The target was the SEP domain of UBX domain-containing protein 2 from Caenorhabditis elegans: TISLTLHLWSDGLSIEDGPLMSRQDPRTIEFLESVGKGEIPPSLVQQYPGKEIDFKVNRHHEEYV

The starting binder was a 122-residue nanobody (VHH): QVQLVETGGGLVQPGGSLRLSCTASGFTSTDSTDYWVRQAPGKGLEWLSGINHDGTVISYARSVKGRFTISRDNAKNTLYLQMNSLQPDDTAVYFCVKTTRNPEEERMRAYWGQGTQVTVSS

Backbone model:
Amino acid sequence: TISLTLHLWSDGLSIEDGPLMSRQDPRTIEFLESVGKGEIPPSLVQQYPGKEIDFKVNRHHEEYV
Amino acid sequence: QVQLVETGGGLVQPGGSLRLSCTASGFTSTDSTDYWVRQAPGKGLEWLSGINHDGTVISYARSVKGRFTISRDNAKNTLYLQMNSLQPDDTAVYFCVKTTRNPEEERMRAYWGQGTQVTVSS
């Protein structure tokens, strides 16, 4: 099982301890649309073929630090 | 324990048809978004088609639109892919994926089947 946390920031998003995906990043649009529906982004699931995923969303009010 | 089992793959001549099935066990929720992907020899994964929990929202990749039809039967916990007009470049391992939808809890799960081989050859 792969556990992933998506962090929503006022200026974009990040995955685990990864870098900011800014609002200008085309993948950010896909990820925001999926999360808004309560769904895992399909491209993220496809990065881990054959792996069960446990996906969480943490919302923040501030900009990415 | 959730298990997804794909069936219906095999060898078929160009222009032929196959129907893939993906049956879930240990999965009690119908609130899921499900899809099919495939992996051709030596290539990456290609997303093919998706369907929401009640079948009212369906989408297809350009490469399969008009030839493939996704459907689901929630009473049987089964996802289907009807594949028509198959060509050699449709040869791949086909996987079903089931993802839970949980907007109020903001926690979701994804599960994969083990895949079924489809070979299109004359």

Numbering is sequential along each chain, not by an antibody scheme. At the site, the binder's CDR3 lay along a target strand, pairing its backbone with that of Ile53, Phe55 and Val57. The site also included the target's Gly38 to Ile40 loop, the helix residue Val45 and the Pro49 to Glu52 loop. All structures were computed, so every binding effect below is a prediction, not a measurement. Each mutant was built on, and compared with, the best design so far, called the incumbent.

Within the binder, the A110L change was predicted to leave affinity about the same. In CDR3, Ala110 had touched target Val45 and Ile53. Leucine kept the backbone hydrogen bond to Ile53 but rested against target Ile40 and Val45. Binder Trp47 replaced Tyr35 against Val45, and binder Thr33 lost target Glu39, so gains and losses may have cancelled.

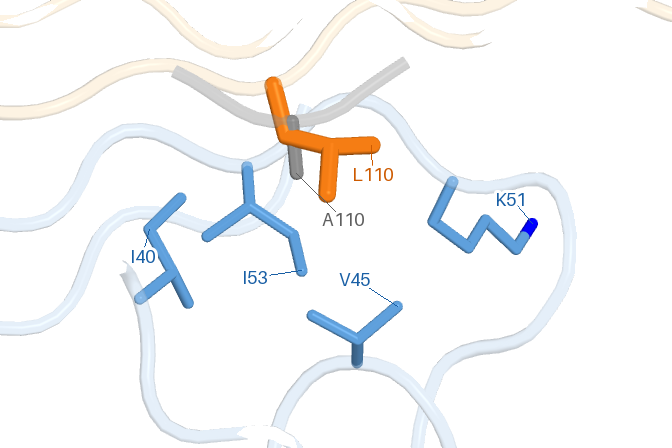
A110L is shown with the old side chain gray, the new one orange, and target Ile40, Val45, Lys51 and Ile53 blue. Throughout, dashed lines are the polar contacts of just the one model drawn; the text goes by what most predictions agree on, which may be fewer bonds.

In the models, V57I with R101Y rendered the binder less sticky toward the target. Binder position 57, in CDR2, made no lasting contact in either form. In CDR3, Tyr101 stayed against target Gly38 but lacked arginine's hydrogen bond to the Lys37 backbone. Binder Thr33 also lost target Glu39, and binder Glu106 lost its salt bridge to target Arg59. This mutant alone could not separate the two changes.

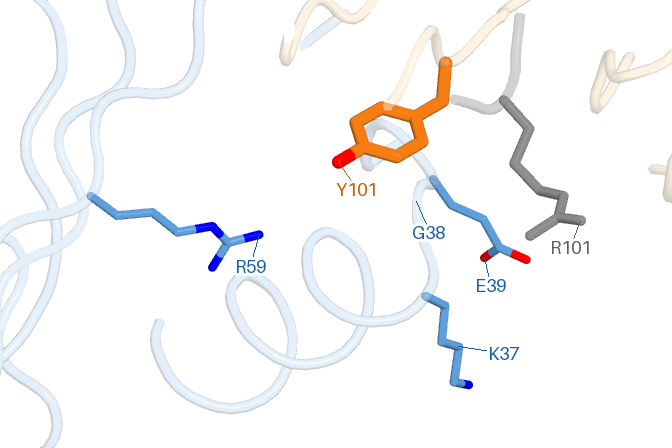
R101Y is shown with target Lys37, Gly38, Glu39 and Arg59.

For the mutant combining D31I and A110L, predicted affinity was similar to the incumbent's. Binder position 31, in CDR1, had no stable hold on the target as aspartate or isoleucine. Leu110 reproduced its earlier rearrangement, suggesting that D31I contributed little.

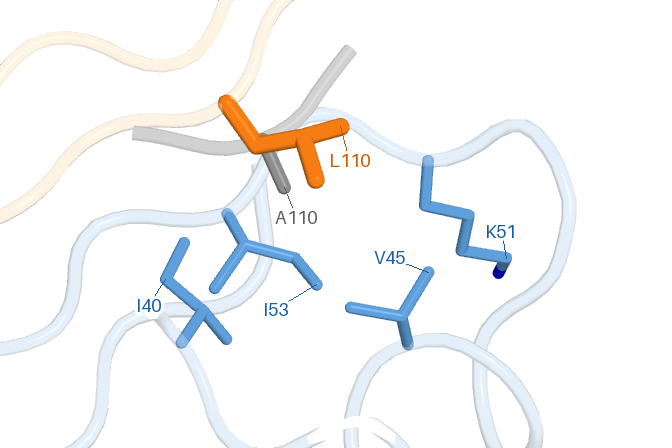
A110L is shown with target Ile40, Val45, Lys51 and Ile53.

M108N was predicted to weaken binding greatly. Met108, in CDR3, had nestled against target Gly38, Glu39, Ile40 and Phe55 while pairing with the Phe55 backbone. The mutant could not be placed reliably on the target, so its contacts were unknown. A short, polar amide probably could not replace a flexible, nonpolar chain between loop and strand.

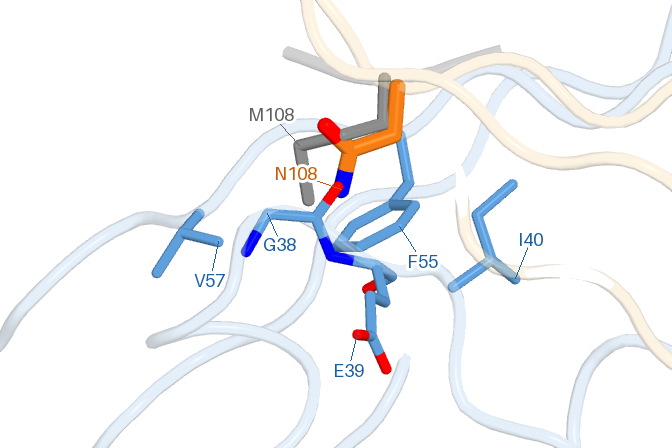
M108N is shown with target Gly38, Glu39, Ile40, Phe55 and Val57.

Within the binder, the R101Y change alone probably decreased predicted affinity. Tyrosine again kept target Gly38 and gave up the bond to the Lys37 backbone. Despite new contacts elsewhere, the salt bridge to target Arg59 disappeared, and binder Met108 lost its packing against target Glu39 and Phe55. The ring may have unsettled the rest of CDR3.

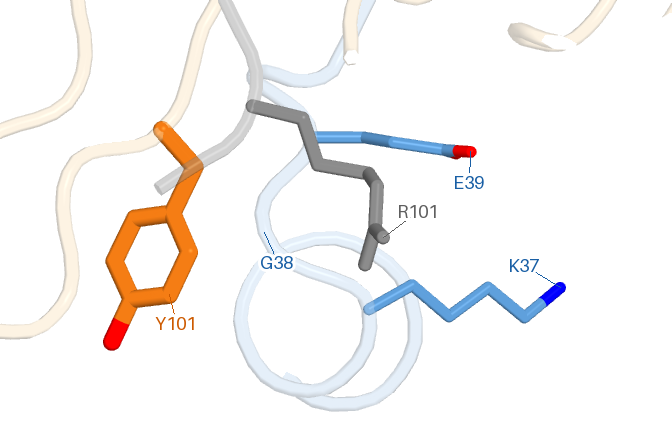
R101Y is shown with target Lys37, Gly38 and Glu39.

As modelled, T33K rendered the binder about as sticky as before. In CDR1, Thr33 had touched and hydrogen-bonded to target Glu39, and lysine replaced that bond with a salt bridge. Charged groups pay to shed water before pairing, which may explain why the exchange brought no clear benefit.

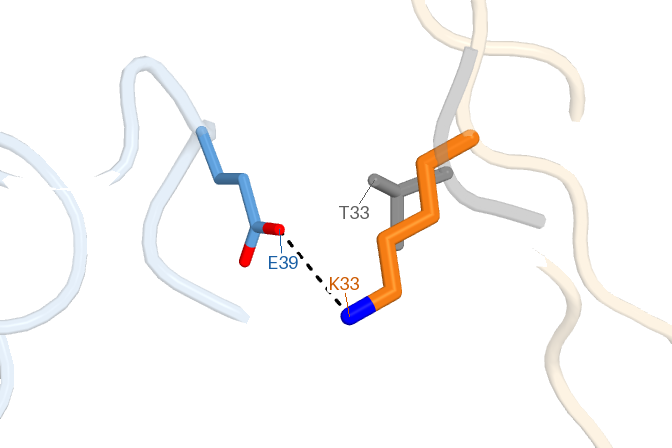
T33K is shown with target Glu39.

For mutant Y35I, predicted affinity was far lower than the incumbent's. Binder Tyr35, in CDR1, had leaned on target Val45, and with isoleucine no dependable complex emerged. That contact hardly explained so large an effect, although the ring may also have supported the shape of the binding face.

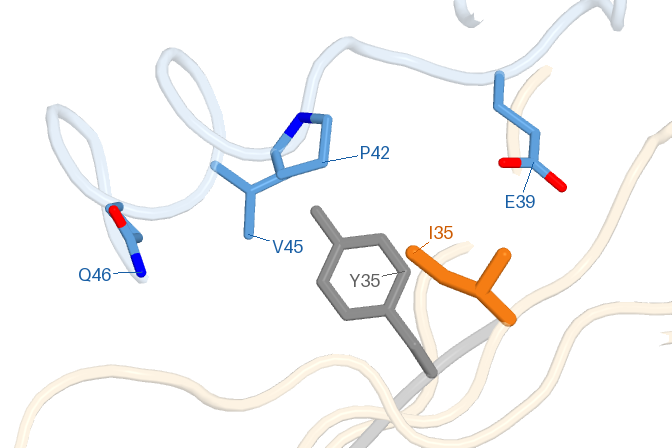
Y35I is shown with target Glu39, Pro42, Val45 and Gln46.

M108K weakened computed binding severely, leaving the bound arrangement uncertain. Lysine is long and flexible like methionine, but ends in a charge. Burying that charge beside target Ile40 and Phe55 was presumably too costly, so length alone seemed insufficient.

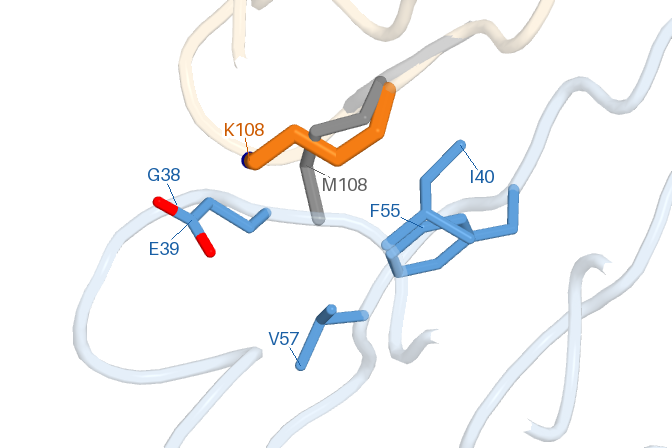
M108K is shown with target Gly38, Glu39, Ile40, Phe55 and Val57.

Within the binder, the R101W change slightly decreased predicted affinity. Tryptophan reached target Val57 as well as Gly38, but the bond to the target's Lys37 backbone was lost, as was binder Glu106's salt bridge. The broader ring may have repaid only part of what was given up. The starting design remained the incumbent.

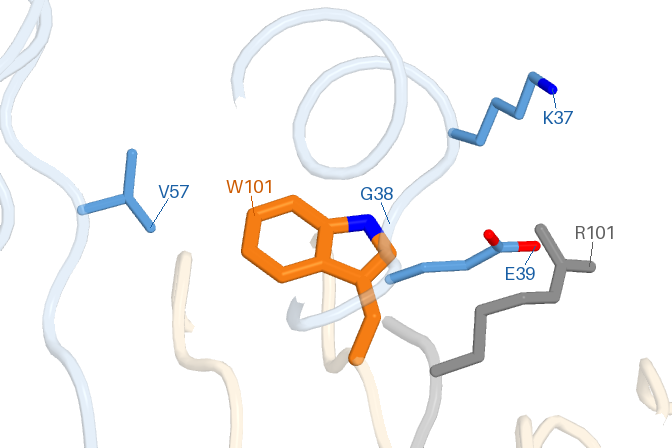
R101W is shown with target Lys37, Gly38, Glu39 and Val57.

In the models, T99N with R101Y rendered the binder stickier toward the target. In CDR3, Thr99 had only grazed target Val45, whereas Asn99 hydrogen-bonded to the backbone of target Gly38 and Ile40 and lay against Glu39. Tyr101 rested on Gly38 as before. Since R101Y alone was probably unfavorable, the gain pointed to asparagine, whose amide can both donate and accept hydrogen bonds along a loop's backbone. Both changes were carried forward.

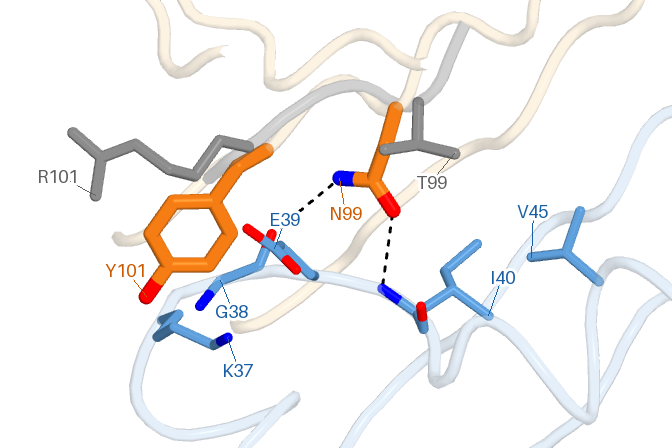
T99N and R101Y are shown with target Lys37, Gly38, Glu39, Ile40 and Val45.

For mutant E106W, predicted affinity was higher than that of the new incumbent. Glu106, in CDR3, had formed a salt bridge with target Arg59. Tryptophan instead packed against target Leu8 and Val57 and hydrogen-bonded to the backbone of target Val35, while keeping the backbone pairing with Val57. An indole offers both a broad nonpolar face and a hydrogen-bond donor, which apparently outweighed the charge pair. The change was kept.

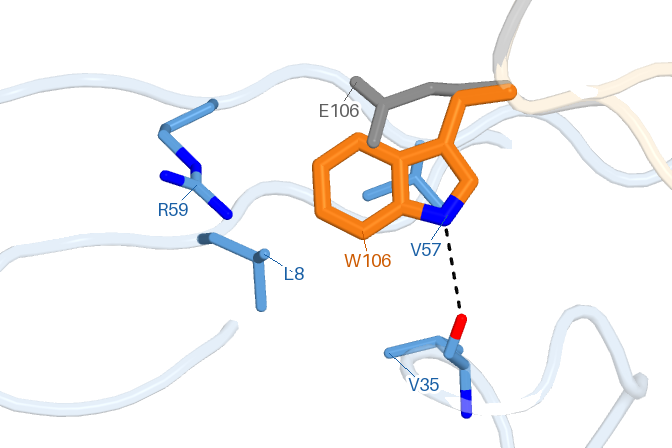
E106W is shown with target Leu8, Val35, Val57 and Arg59.

M108L with A110W was predicted to weaken binding greatly. No trustworthy placement was found, so the new contacts could not be read. Branched leucine may have fitted poorly where methionine met target Ile40 and Phe55, or tryptophan may have crowded target Val45. Neither change was tested alone.

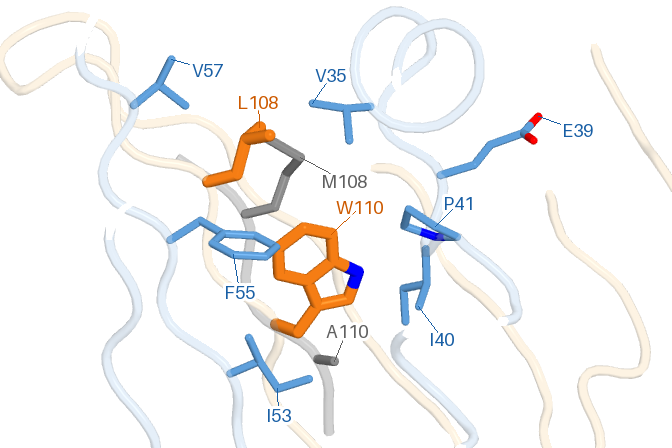
M108L and A110W are shown with target Val35, Glu39, Ile40, Pro41, Ile53, Phe55 and Val57.

Within the binder, the Y101G and W106E changes together sharply decreased predicted affinity. Gly101 scarcely reached target Gly38, and binder Asn99 lost its bond to that residue. Glu106 recovered target Arg59 but surrendered the indole's contacts with target Leu8, Val35 and Val57. Reversing the earlier gain at 106 likely explained some of the loss, while glycine's share remained uncertain.

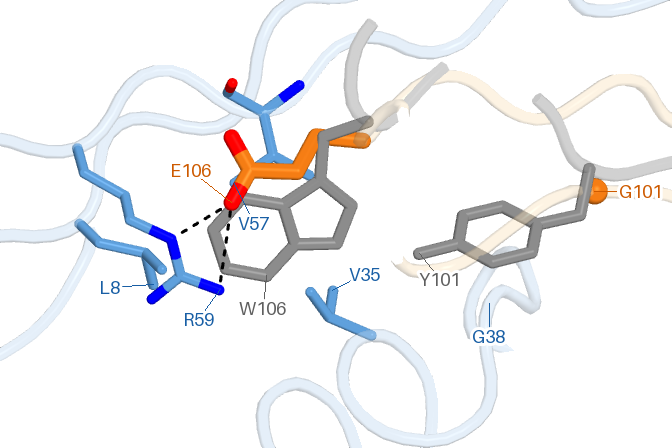
Y101G and W106E are shown with target Leu8, Val35, Gly38, Val57 and Arg59.

As modelled, W106I rendered the binder less sticky. Isoleucine kept both packing and backbone pairing with target Val57, but neither reached target Leu8 nor bonded to target Val35. Nonpolar character alone therefore seemed insufficient without tryptophan's reach or its ring NH.

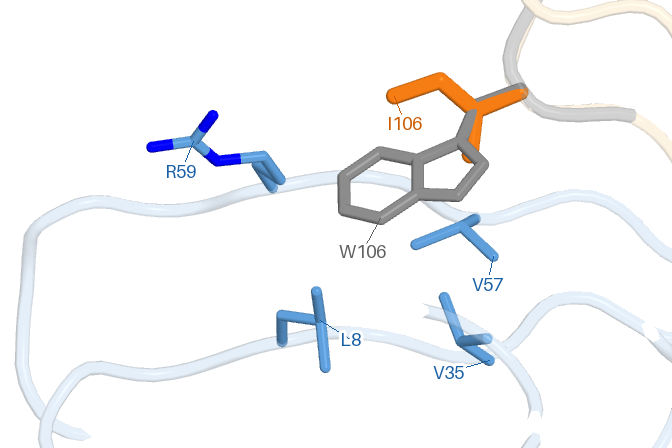
W106I is shown with target Leu8, Val35, Val57 and Arg59.

For mutant M108T, predicted affinity was far lower than the incumbent's, and the model settled on no convincing complex. Short, branched and partly polar, threonine probably could not fill methionine's place between target Ile40 and Phe55. Together with asparagine and lysine, it suggested a need for both length and a nonpolar tip.

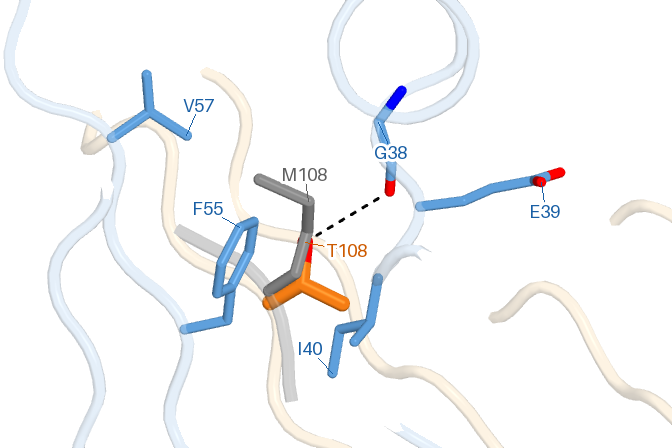
M108T is shown with target Gly38, Glu39, Ile40, Phe55 and Val57.

T33H left computed binding essentially unchanged. Histidine preserved threonine's hydrogen bond and packing with target Glu39 and also touched target Lys37. As with lysine, a different polar partner for Glu39 appeared to serve about equally well, and the incumbent retained Thr33.

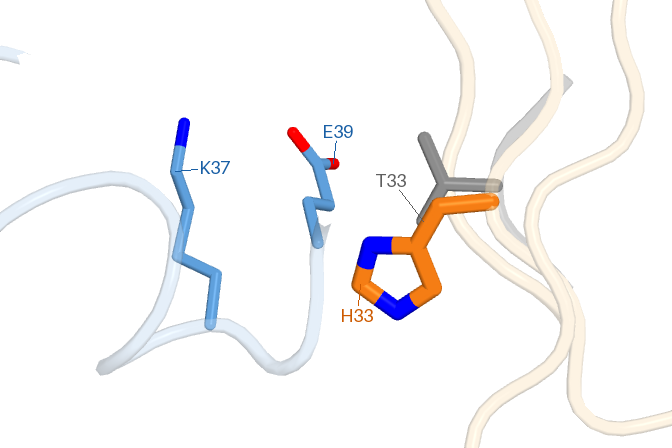
T33H is shown with target Lys37 and Glu39.

Within the binder, the A110L change, now made alongside Asn99, Tyr101 and Trp106, increased predicted affinity and was kept. In this incumbent, Ala110 touched target Val45 and paired with the Ile53 backbone but no longer packed against Ile53. Leucine restored that packing, and binder Met108 gained target Val35, though some framework contacts lapsed. The intervening CDR3 changes may have left room that leucine could usefully fill, which would explain why the same change had earlier been neutral.

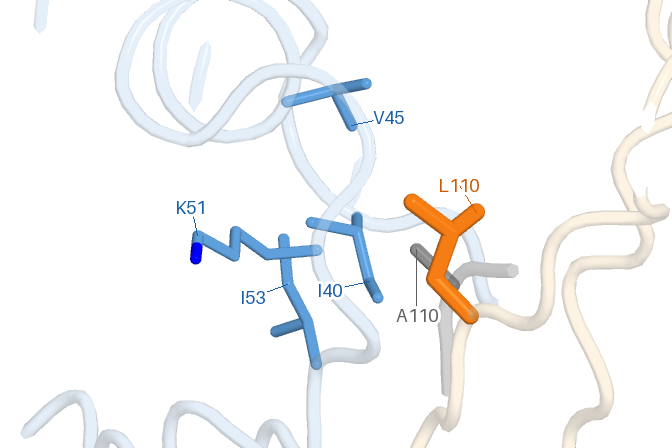
A110L is shown with target Ile40, Val45, Lys51 and Ile53.

The best design overall carried T99N, R101Y, E106W and A110L, and was predicted to bind far better than the start: QVQLVETGGGLVQPGGSLRLSCTASGFTSTDSTDYWVRQAPGKGLEWLSGINHDGTVISYARSVKGRFTISRDNAKNTLYLQMNSLQPDDTAVYFCVKNTYNPEEWRMRLYWGQGTQVTVSS

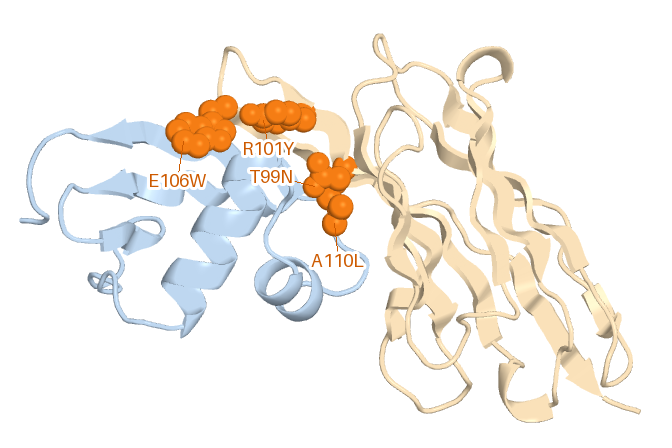
The whole final complex is shown with the target pale blue, the binder pale orange and the side chains that differ from the start as orange spheres.

For this target, the predictions favored a CDR3 that paired with the target strand through the backbone of binder positions 106, 108 and 110, while their side chains covered nearby nonpolar surface. Position 106 did best with a large aromatic able to donate a hydrogen bond, 108 with long, nonpolar methionine, and 110 with leucine once the other changes were present. An amide at binder position 99 suited the backbone of the target's Gly38 to Ile40 loop. Binder Arg107 and Arg109 formed salt bridges with target Asp54, and binder Tyr111 and Trp112 met the neighboring loop, but these were never varied.

Binder position 33 tolerated the polar partners offered to target Glu39, and tyrosine at 101 was compatible with the best design without helping alone. The predictions argued against short polar or charged residues at binder position 108, isoleucine or glutamate in place of Trp106, isoleucine in place of Tyr35, and the combination of Leu108 with Trp110.